# Fitting a minibinder to the polar face of a CHAP domain

Charged side chains, exposed backbone and aromatic rings share one patch of this CHAP domain-containing protein from Gammaproteobacteria. A binder has to cover the rings while replacing the water that it strips from the polar groups.

Target sequence: MDVSKFSQLLAKITRTTSTQKCARSIRVALQSSGAKIQQHPVAASDWGNTLQKLGFTKIMPQFDRPQKGDIYIIKATSKHSYGHIAGYSGSDWVSDFKQRTYDVYKDKKVTYEYYRLPN

Starting binder, 65 residues: DPPPGDDPAASFAQASREGMTAREWLRETPDDYRAARTGVGTSPERRRRDLATFRRVRRLARREQ

Predicted structure:
Amino acid sequence: MDVSKFSQLLAKITRTTSTQKCARSIRVALQSSGAKIQQHPVAASDWGNTLQKLGFTKIMPQFDRPQKGDIYIIKATSKHSYGHIAGYSGSDWVSDFKQRTYDVYKDKKVTYEYYRLPN
Amino acid sequence: DPPPGDDPAASFAQASREGMTAREWLRETPDDYRAARTGVGTSPERRRRDLATFRRVRRLARREQ
Repeated sequence: MDVSKFSQLLAKITRTTSTQKCARSIRVALQSSGAKIQQHPVAASDWGNTLQKLGFTKIMPQFDRPQKGDIYIIKATSKHSYGHIAGYSGSDWVSDFKQRTYDVYKDKKVTYEYYRLPN
Repeated sequence: DPPPGDDPAASFAQASREGMTAREWLRETPDDYRAARTGVGTSPERRRRDLATFRRVRRLARREQ
């Protein structure tokens, strides 16, 4: 898949409020940039294996120095049972909306998974 | 602000309040029902919940015709 195209597609999302479709939005952007996704889960929380099958590597979170095409997941909790997923456009974290920051739940106890496509 | 997520029931409830029909909501990504059926990487409980939601919305969409 083309990381530059993925990031450009994310940059086109300008809405500022969620539509409860974060994994759907990331999937569509991935597929439009050349990703071949045979099967995927509904919930963002469950997307880690799907990203790894696409060639992403799970790394320690790099929120201080994100790169275009980085993807992170917030794992499900009892309060947020489906979790969250977003990709980095080069300037903003973007899901089904353009986020102000990565910590959309404002909860220090959630688990983040962070993914980067090598090279 | 509602918390972001991928809960299909919450998504449909929000879309309905905004005037979207069940048929329109289902057309936004045609893969989502298939994803719920396969349940790749998801718990049996979440799979059952997602399937129940999509089946309910599909019944509503048929009644809209």

All structures and outcomes here were computed, with the effect of each change inferred from a predicted complex rather than measured. Each mutant was built on the best binder so far, called the reference, and compared with it.

## The edges of the interface

The first mutant was D7E+V40I. Both binder residues sat in loops, D7 against target Y82 and V40 against target Q39. Predicted affinity was essentially unchanged, so the starting design remained the reference. E7 still met the tyrosine, and the longer I40 also reached target H40 and P41, to no evident net benefit.

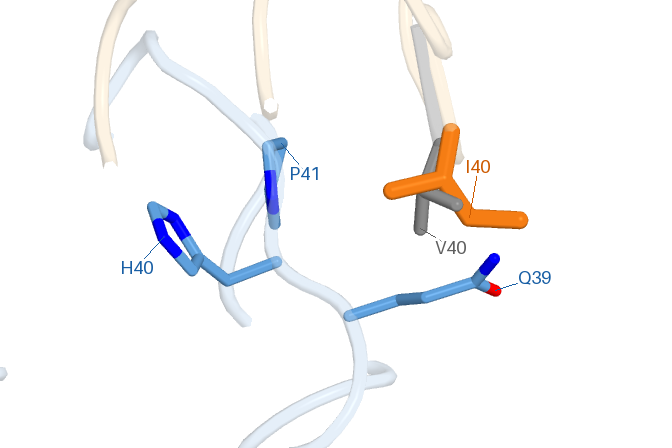
V40I beside target Q39, H40 and P41, with the old side chain gray, the new one orange and target residues blue. These views use one predicted model apiece and draw its polar contacts as dashes; the description keeps to bonds found in a majority of the models.

P30E+Y33R altered helix 2 residues that had no steady contact with the target. This mutant ranked higher and became the reference. Neither new side chain engaged the target either. Binder D32 gained a hydrogen bond to target H40, but other contacts disappeared, and the interface offered no clear explanation.

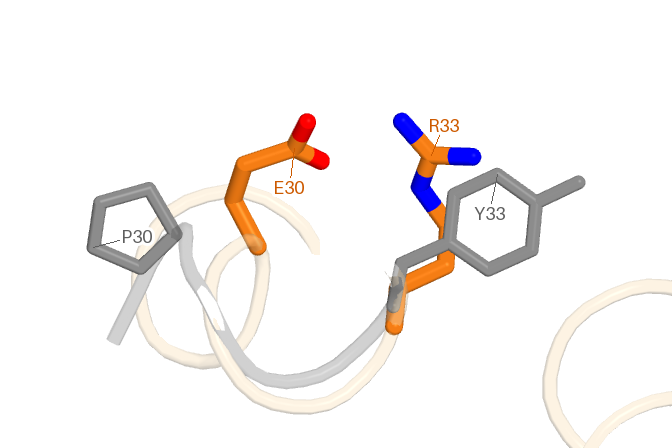
P30E+Y33R, with no target residue near enough to draw.

## Around the target's Y82

P8A+A35L+R46H came next. Binder P8 lay against target V42 and Y82, and A35 against target H40. R46, in helix 3, touched target A43 and Y82, formed a salt bridge with target D46 and hydrogen-bonded to the target's S81 backbone. Predicted affinity was far lower, and the binder could not be placed reliably. Histidine lacks arginine's reach and dependable charge, a plausible cause, though either other change could have contributed.

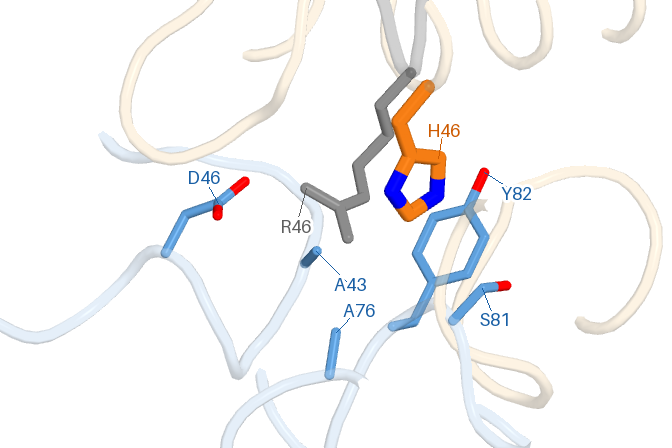
R46H overlaid on the reference pose, with target A43, D46, A76, S81 and Y82.

In A10L+T29N, the original alanine touched target Q20 and the threonine grazed target R24. The ranking hardly moved, and neither change was kept. L10 stayed against Q20, while N29 only brushed target K21, so neither found a substantial new partner.

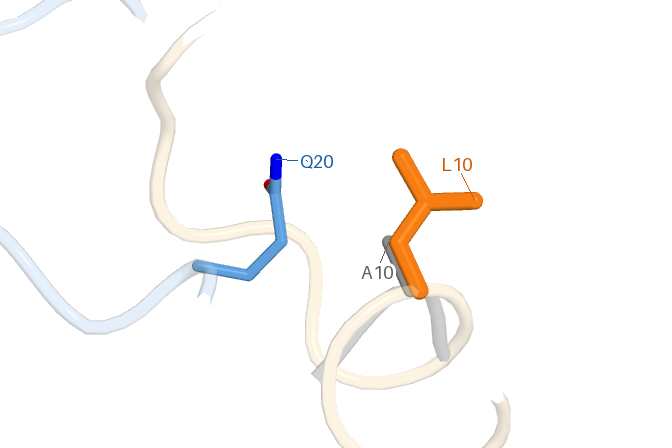
A10L next to target Q20.

D7S+D50I replaced binder aspartates that both touched target Y82, with D50 also hydrogen-bonding to it. The result was a much poorer predicted binder, and the reference stood. Both new residues still met Y82, and I50 reached target V42, but isoleucine could not supply the hydrogen bond. Binder G5 also lost its backbone bonds to target K21 and C22. Extra nonpolar contact apparently did not make up for these losses.

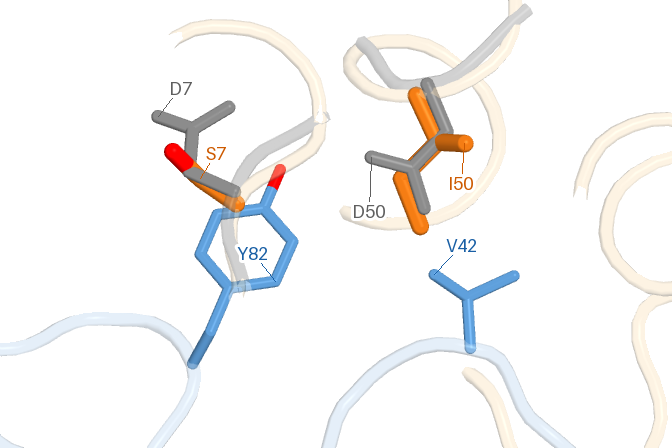
D7S+D50I with target V42 and Y82.

S11T+D50V changed the same aspartate along with a helix 1 serine resting on target Q20. It ranked far lower and was dropped. T11 gained a hydrogen bond to the Q20 backbone, but V50 offered target Y82 no polar partner, and binder G5 again lost its backbone bonds. The repetition suggested that position 50 needed a hydrogen-bonding group.

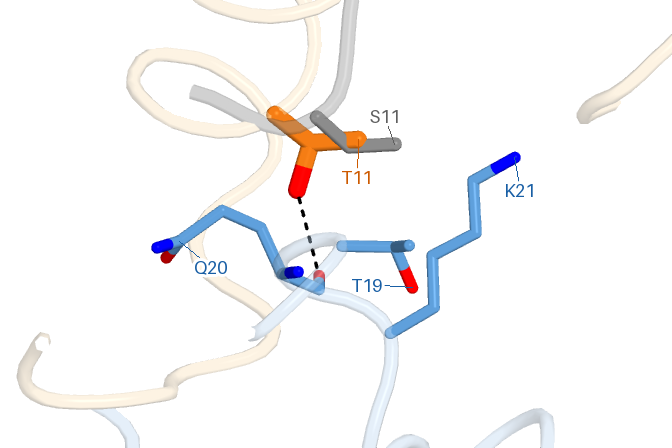
S11T near target T19, Q20 and K21.

## Helix 2 and the loop after it

D32T+A35F+D50L involved binder D32, which formed a salt bridge with target R27 and a hydrogen bond to target H40, along with A35 beside that histidine and D50 at target Y82. Predicted affinity fell steeply, and no dependable complex emerged. Losing polar partners and adding a bulky ring could each have hurt.

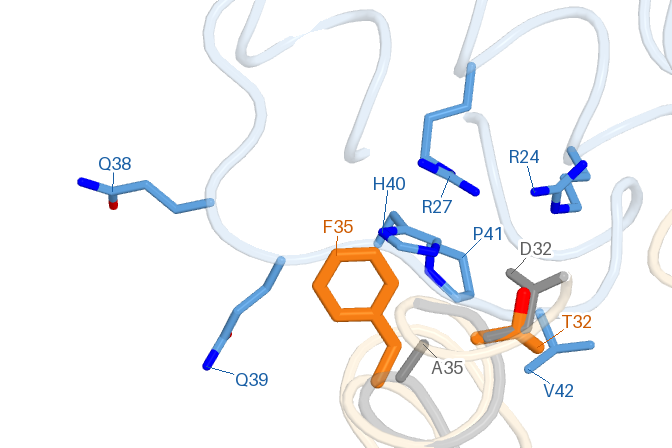
D32T+A35F overlaid on the reference pose, with target R24, R27 and Q38 through V42.

A10E+G41Y+R46E changed the alanine at target Q20, a loop glycine that skimmed target D46, and the arginine paired with that aspartate. This mutant also ranked far lower, with its placement uncertain. In the reference pose, E46 would have faced a like charge, and Y41 may have been too large for the loop.

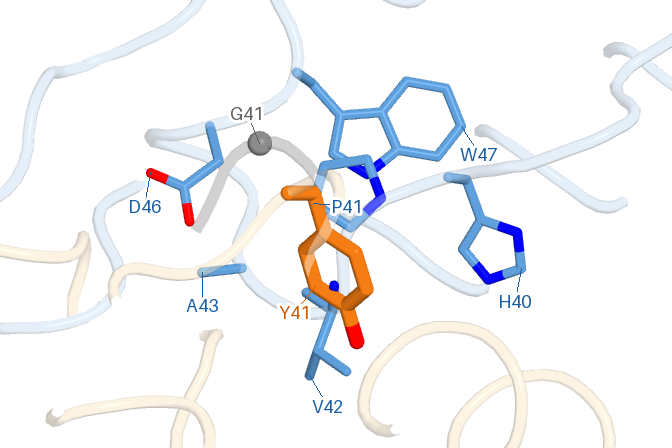
G41Y overlaid on the reference pose, with target H40 through A43, D46 and W47.

A35L+G41M enlarged the small binder residues beside target H40 and D46, respectively. Predicted affinity was much lower, and the reference was retained. L35 still touched H40, and M41 spread across target Q39, H40, P41 and T50, but binder P8 lost target V42 and D31 lost some contact with target R27. Bulk at either position may have nudged the binder out of its seat.

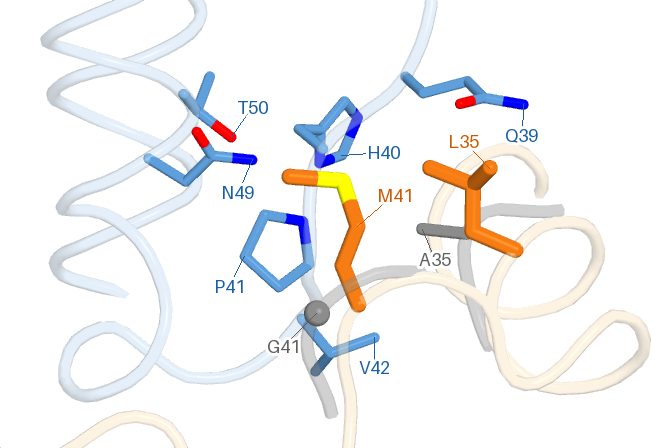
A35L+G41M with target Q39 through V42, N49 and T50.

## The binder's N-terminal loop

D6F+D7V+V40K included binder D6, which hydrogen-bonded to the backbone of target C22, A23 and A44. D7 touched target Y82, and V40 lightly met target Q39 and P41. The mutant was a far poorer predicted binder, with no trustworthy pose. Phenylalanine may have been too large for a spot so near the target's backbone, though its effect was not isolated.

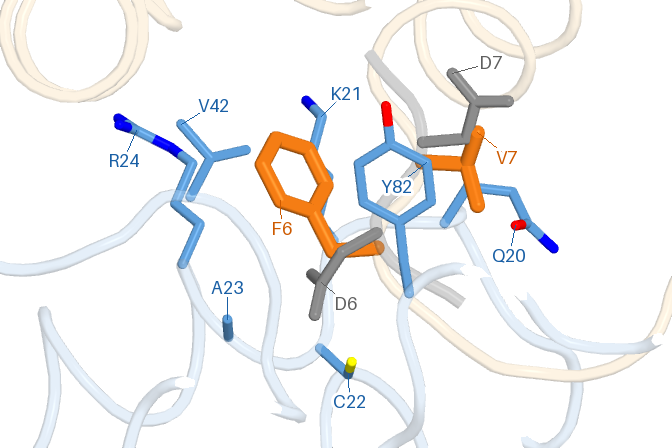
D6F+D7V with target Q20 through R24, V42 and Y82.

D7V+R49E changed D7 at target Y82 and R49, which then only grazed target S81 and Y82. It ranked much lower and was set aside. Both replacements stayed near the tyrosine, while binder G5 lost its bond to target C22. These modest shifts did not explain so large a drop.

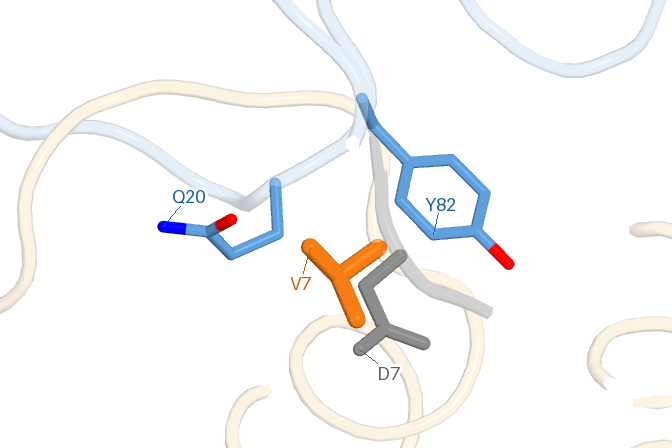
D7V with target Q20 and Y82.

P4K+A10V replaced the alanine at target Q20 and a proline nestled among target H84, F97, V104 and Y105. Predicted affinity stayed about level, and the reference was kept. V10 remained at Q20, and K4 turned to it too. Binder P2 now touched Y105, and P3 met H84 and V104, so neighboring prolines seemed to compensate by covering the vacated patch.

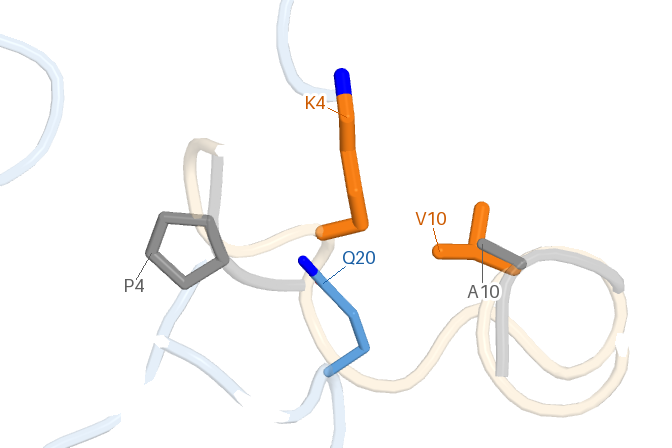
P4K+A10V near target Q20, with the reference binder overlaid on the new pose.

D6Q+A36Y changed the backbone-binding aspartate and a helix 2 alanine that just reached target V42. Predicted affinity was far lower, and the binder's position was unresolved. Both replacements were larger, making crowding at either site a reasonable guess.

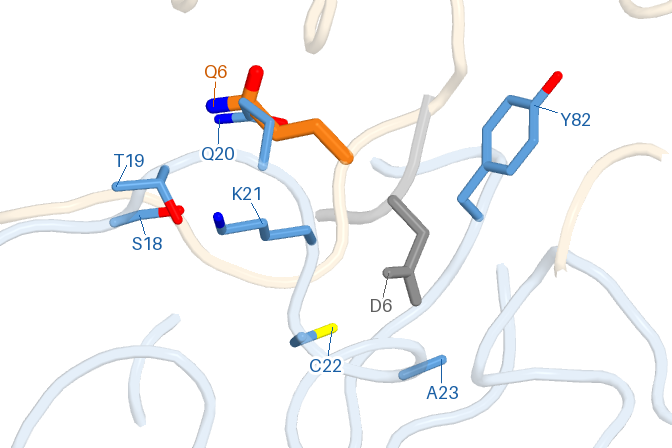
D6Q overlaid on the reference pose, with target S18 through A23 and Y82.

## The target's R24 and Y82

T29N+D50N revisited the threonine grazing target R24 and the aspartate bonded to target Y82. The mutant was a better predicted binder and took over as the reference. N29 hydrogen-bonded to R24, and binder D32 gained a salt bridge there. N50 kept the Y82 hydrogen bond and also touched target V42. Asparagine preserved the polarity that isoleucine, valine and leucine lacked, while perhaps costing less to bury than aspartate. T29N had made no net difference alongside A10L, which hinted at D50N without isolating it.

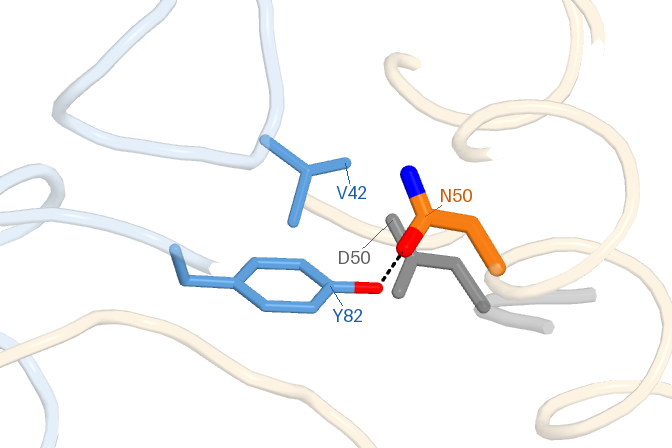
D50N with target V42 and Y82.

## Along the target's backbone

In D6V+R46T, binder D6 had been bonded to the backbone of target C22, A23 and R24, while R46 still bridged to target D46. The pair ranked far lower and gave no reliable pose. Threonine was presumably too short and uncharged to replace arginine, and branched valine may have fitted poorly against the backbone.

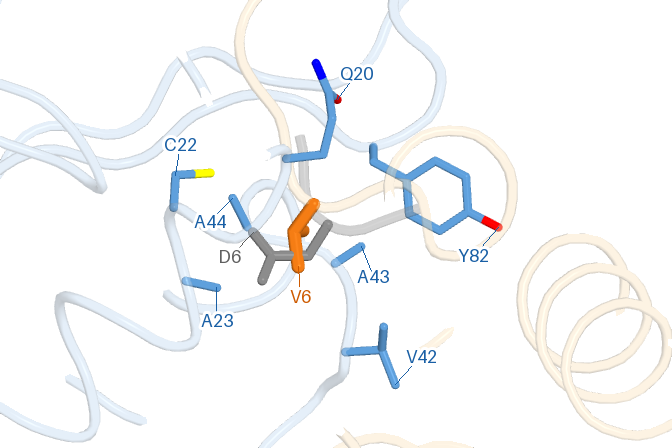
D6V with target Q20, C22, A23, V42 through A44 and Y82.

D6G+A10L+R37L changed that same aspartate, the alanine now lightly touching target Q20, and an arginine with no steady target contact. Predicted affinity was higher, making this the new reference. G6 lay loosely near target Q20 through C22, V42, Y82 and G83. L10 rested on Q20, L37 found no steady partner, and binder Q14 gained contact with target T19. The aspartate's hydrogen bonds were evidently dispensable here. Glycine may have eased a tight spot that phenylalanine, glutamine and valine crowded, though the credit could not be divided among the changes.

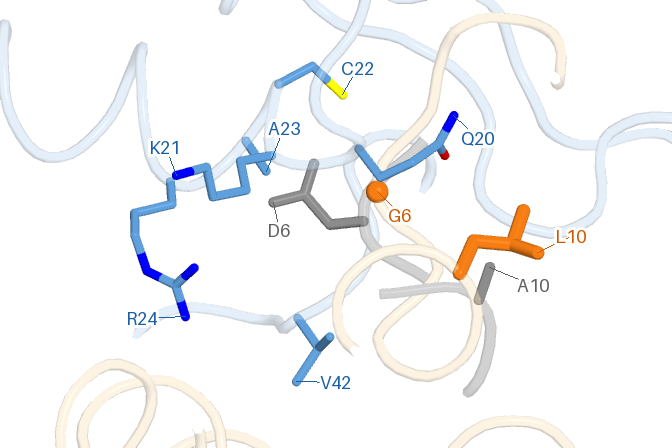
D6G+A10L with target Q20 through R24 and V42.

G5Y+G41Y replaced binder G5, whose backbone bonded to target K21 and C22, and G41 near target D46. This was a much poorer predicted binder with no credible placement, so it was discarded. Either ring could have demanded space or a backbone shape that its loop could not provide.

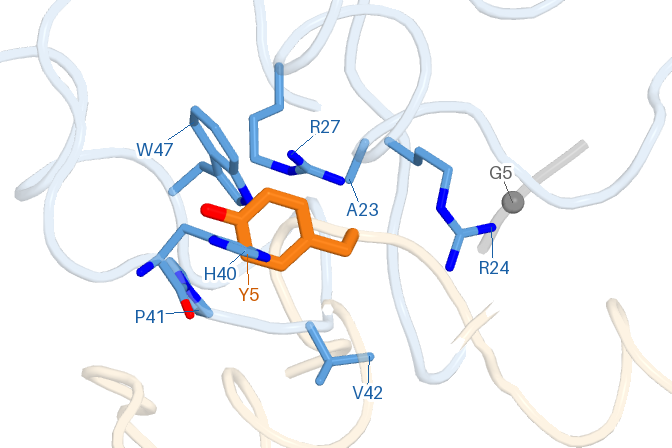
G5Y overlaid on the reference pose, with target A23, R24, R27, H40 through V42 and W47.

## What this surface asks for

The best design carried D6G+A10L+T29N+P30E+Y33R+R37L+D50N. It ranked far higher than the start and had a confidently predicted interface.

Final binder: DPPPGGDPALSFAQASREGMTAREWLRENEDDRRAALTGVGTSPERRRRNLATFRRVRRLARREQ

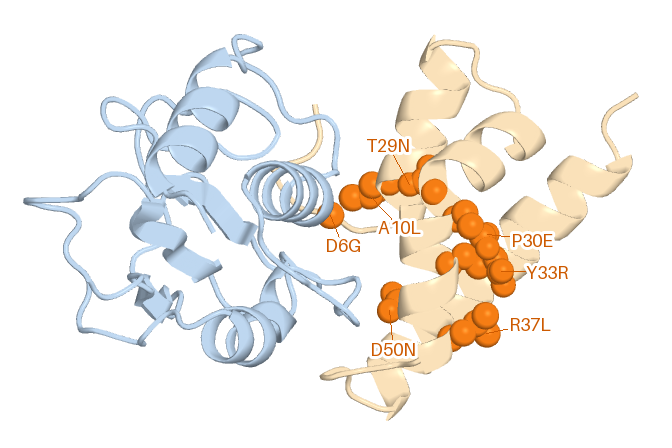
The final complex, with the target pale blue, the binder pale orange and side chains that differ from the start as orange spheres.

The predictions favored a compact N-terminal loop, with prolines covering the target's F97, V104 and Y105 patch, G5 pairing with the target's K21 and C22 backbone, and glycine at position 6. Around target Y82, they favored P8, an acidic residue at 7, arginine at 49 and a hydrogen-bonding side chain at 50, asparagine in the best design. Binder R46 supplied the long, positive partner for target D46. On helix 2, D31 paired with target R24 and R27, and D32 hydrogen-bonded to target H40. Position 10 accepted alanine, valine or leucine against target Q20.

The predictions argued against nonpolar residues at binder position 50, replacing R46, and adding bulk at 5, 6, 35 or 41. Because changes always came in combination, the warnings that recurred across mutants deserve the most weight.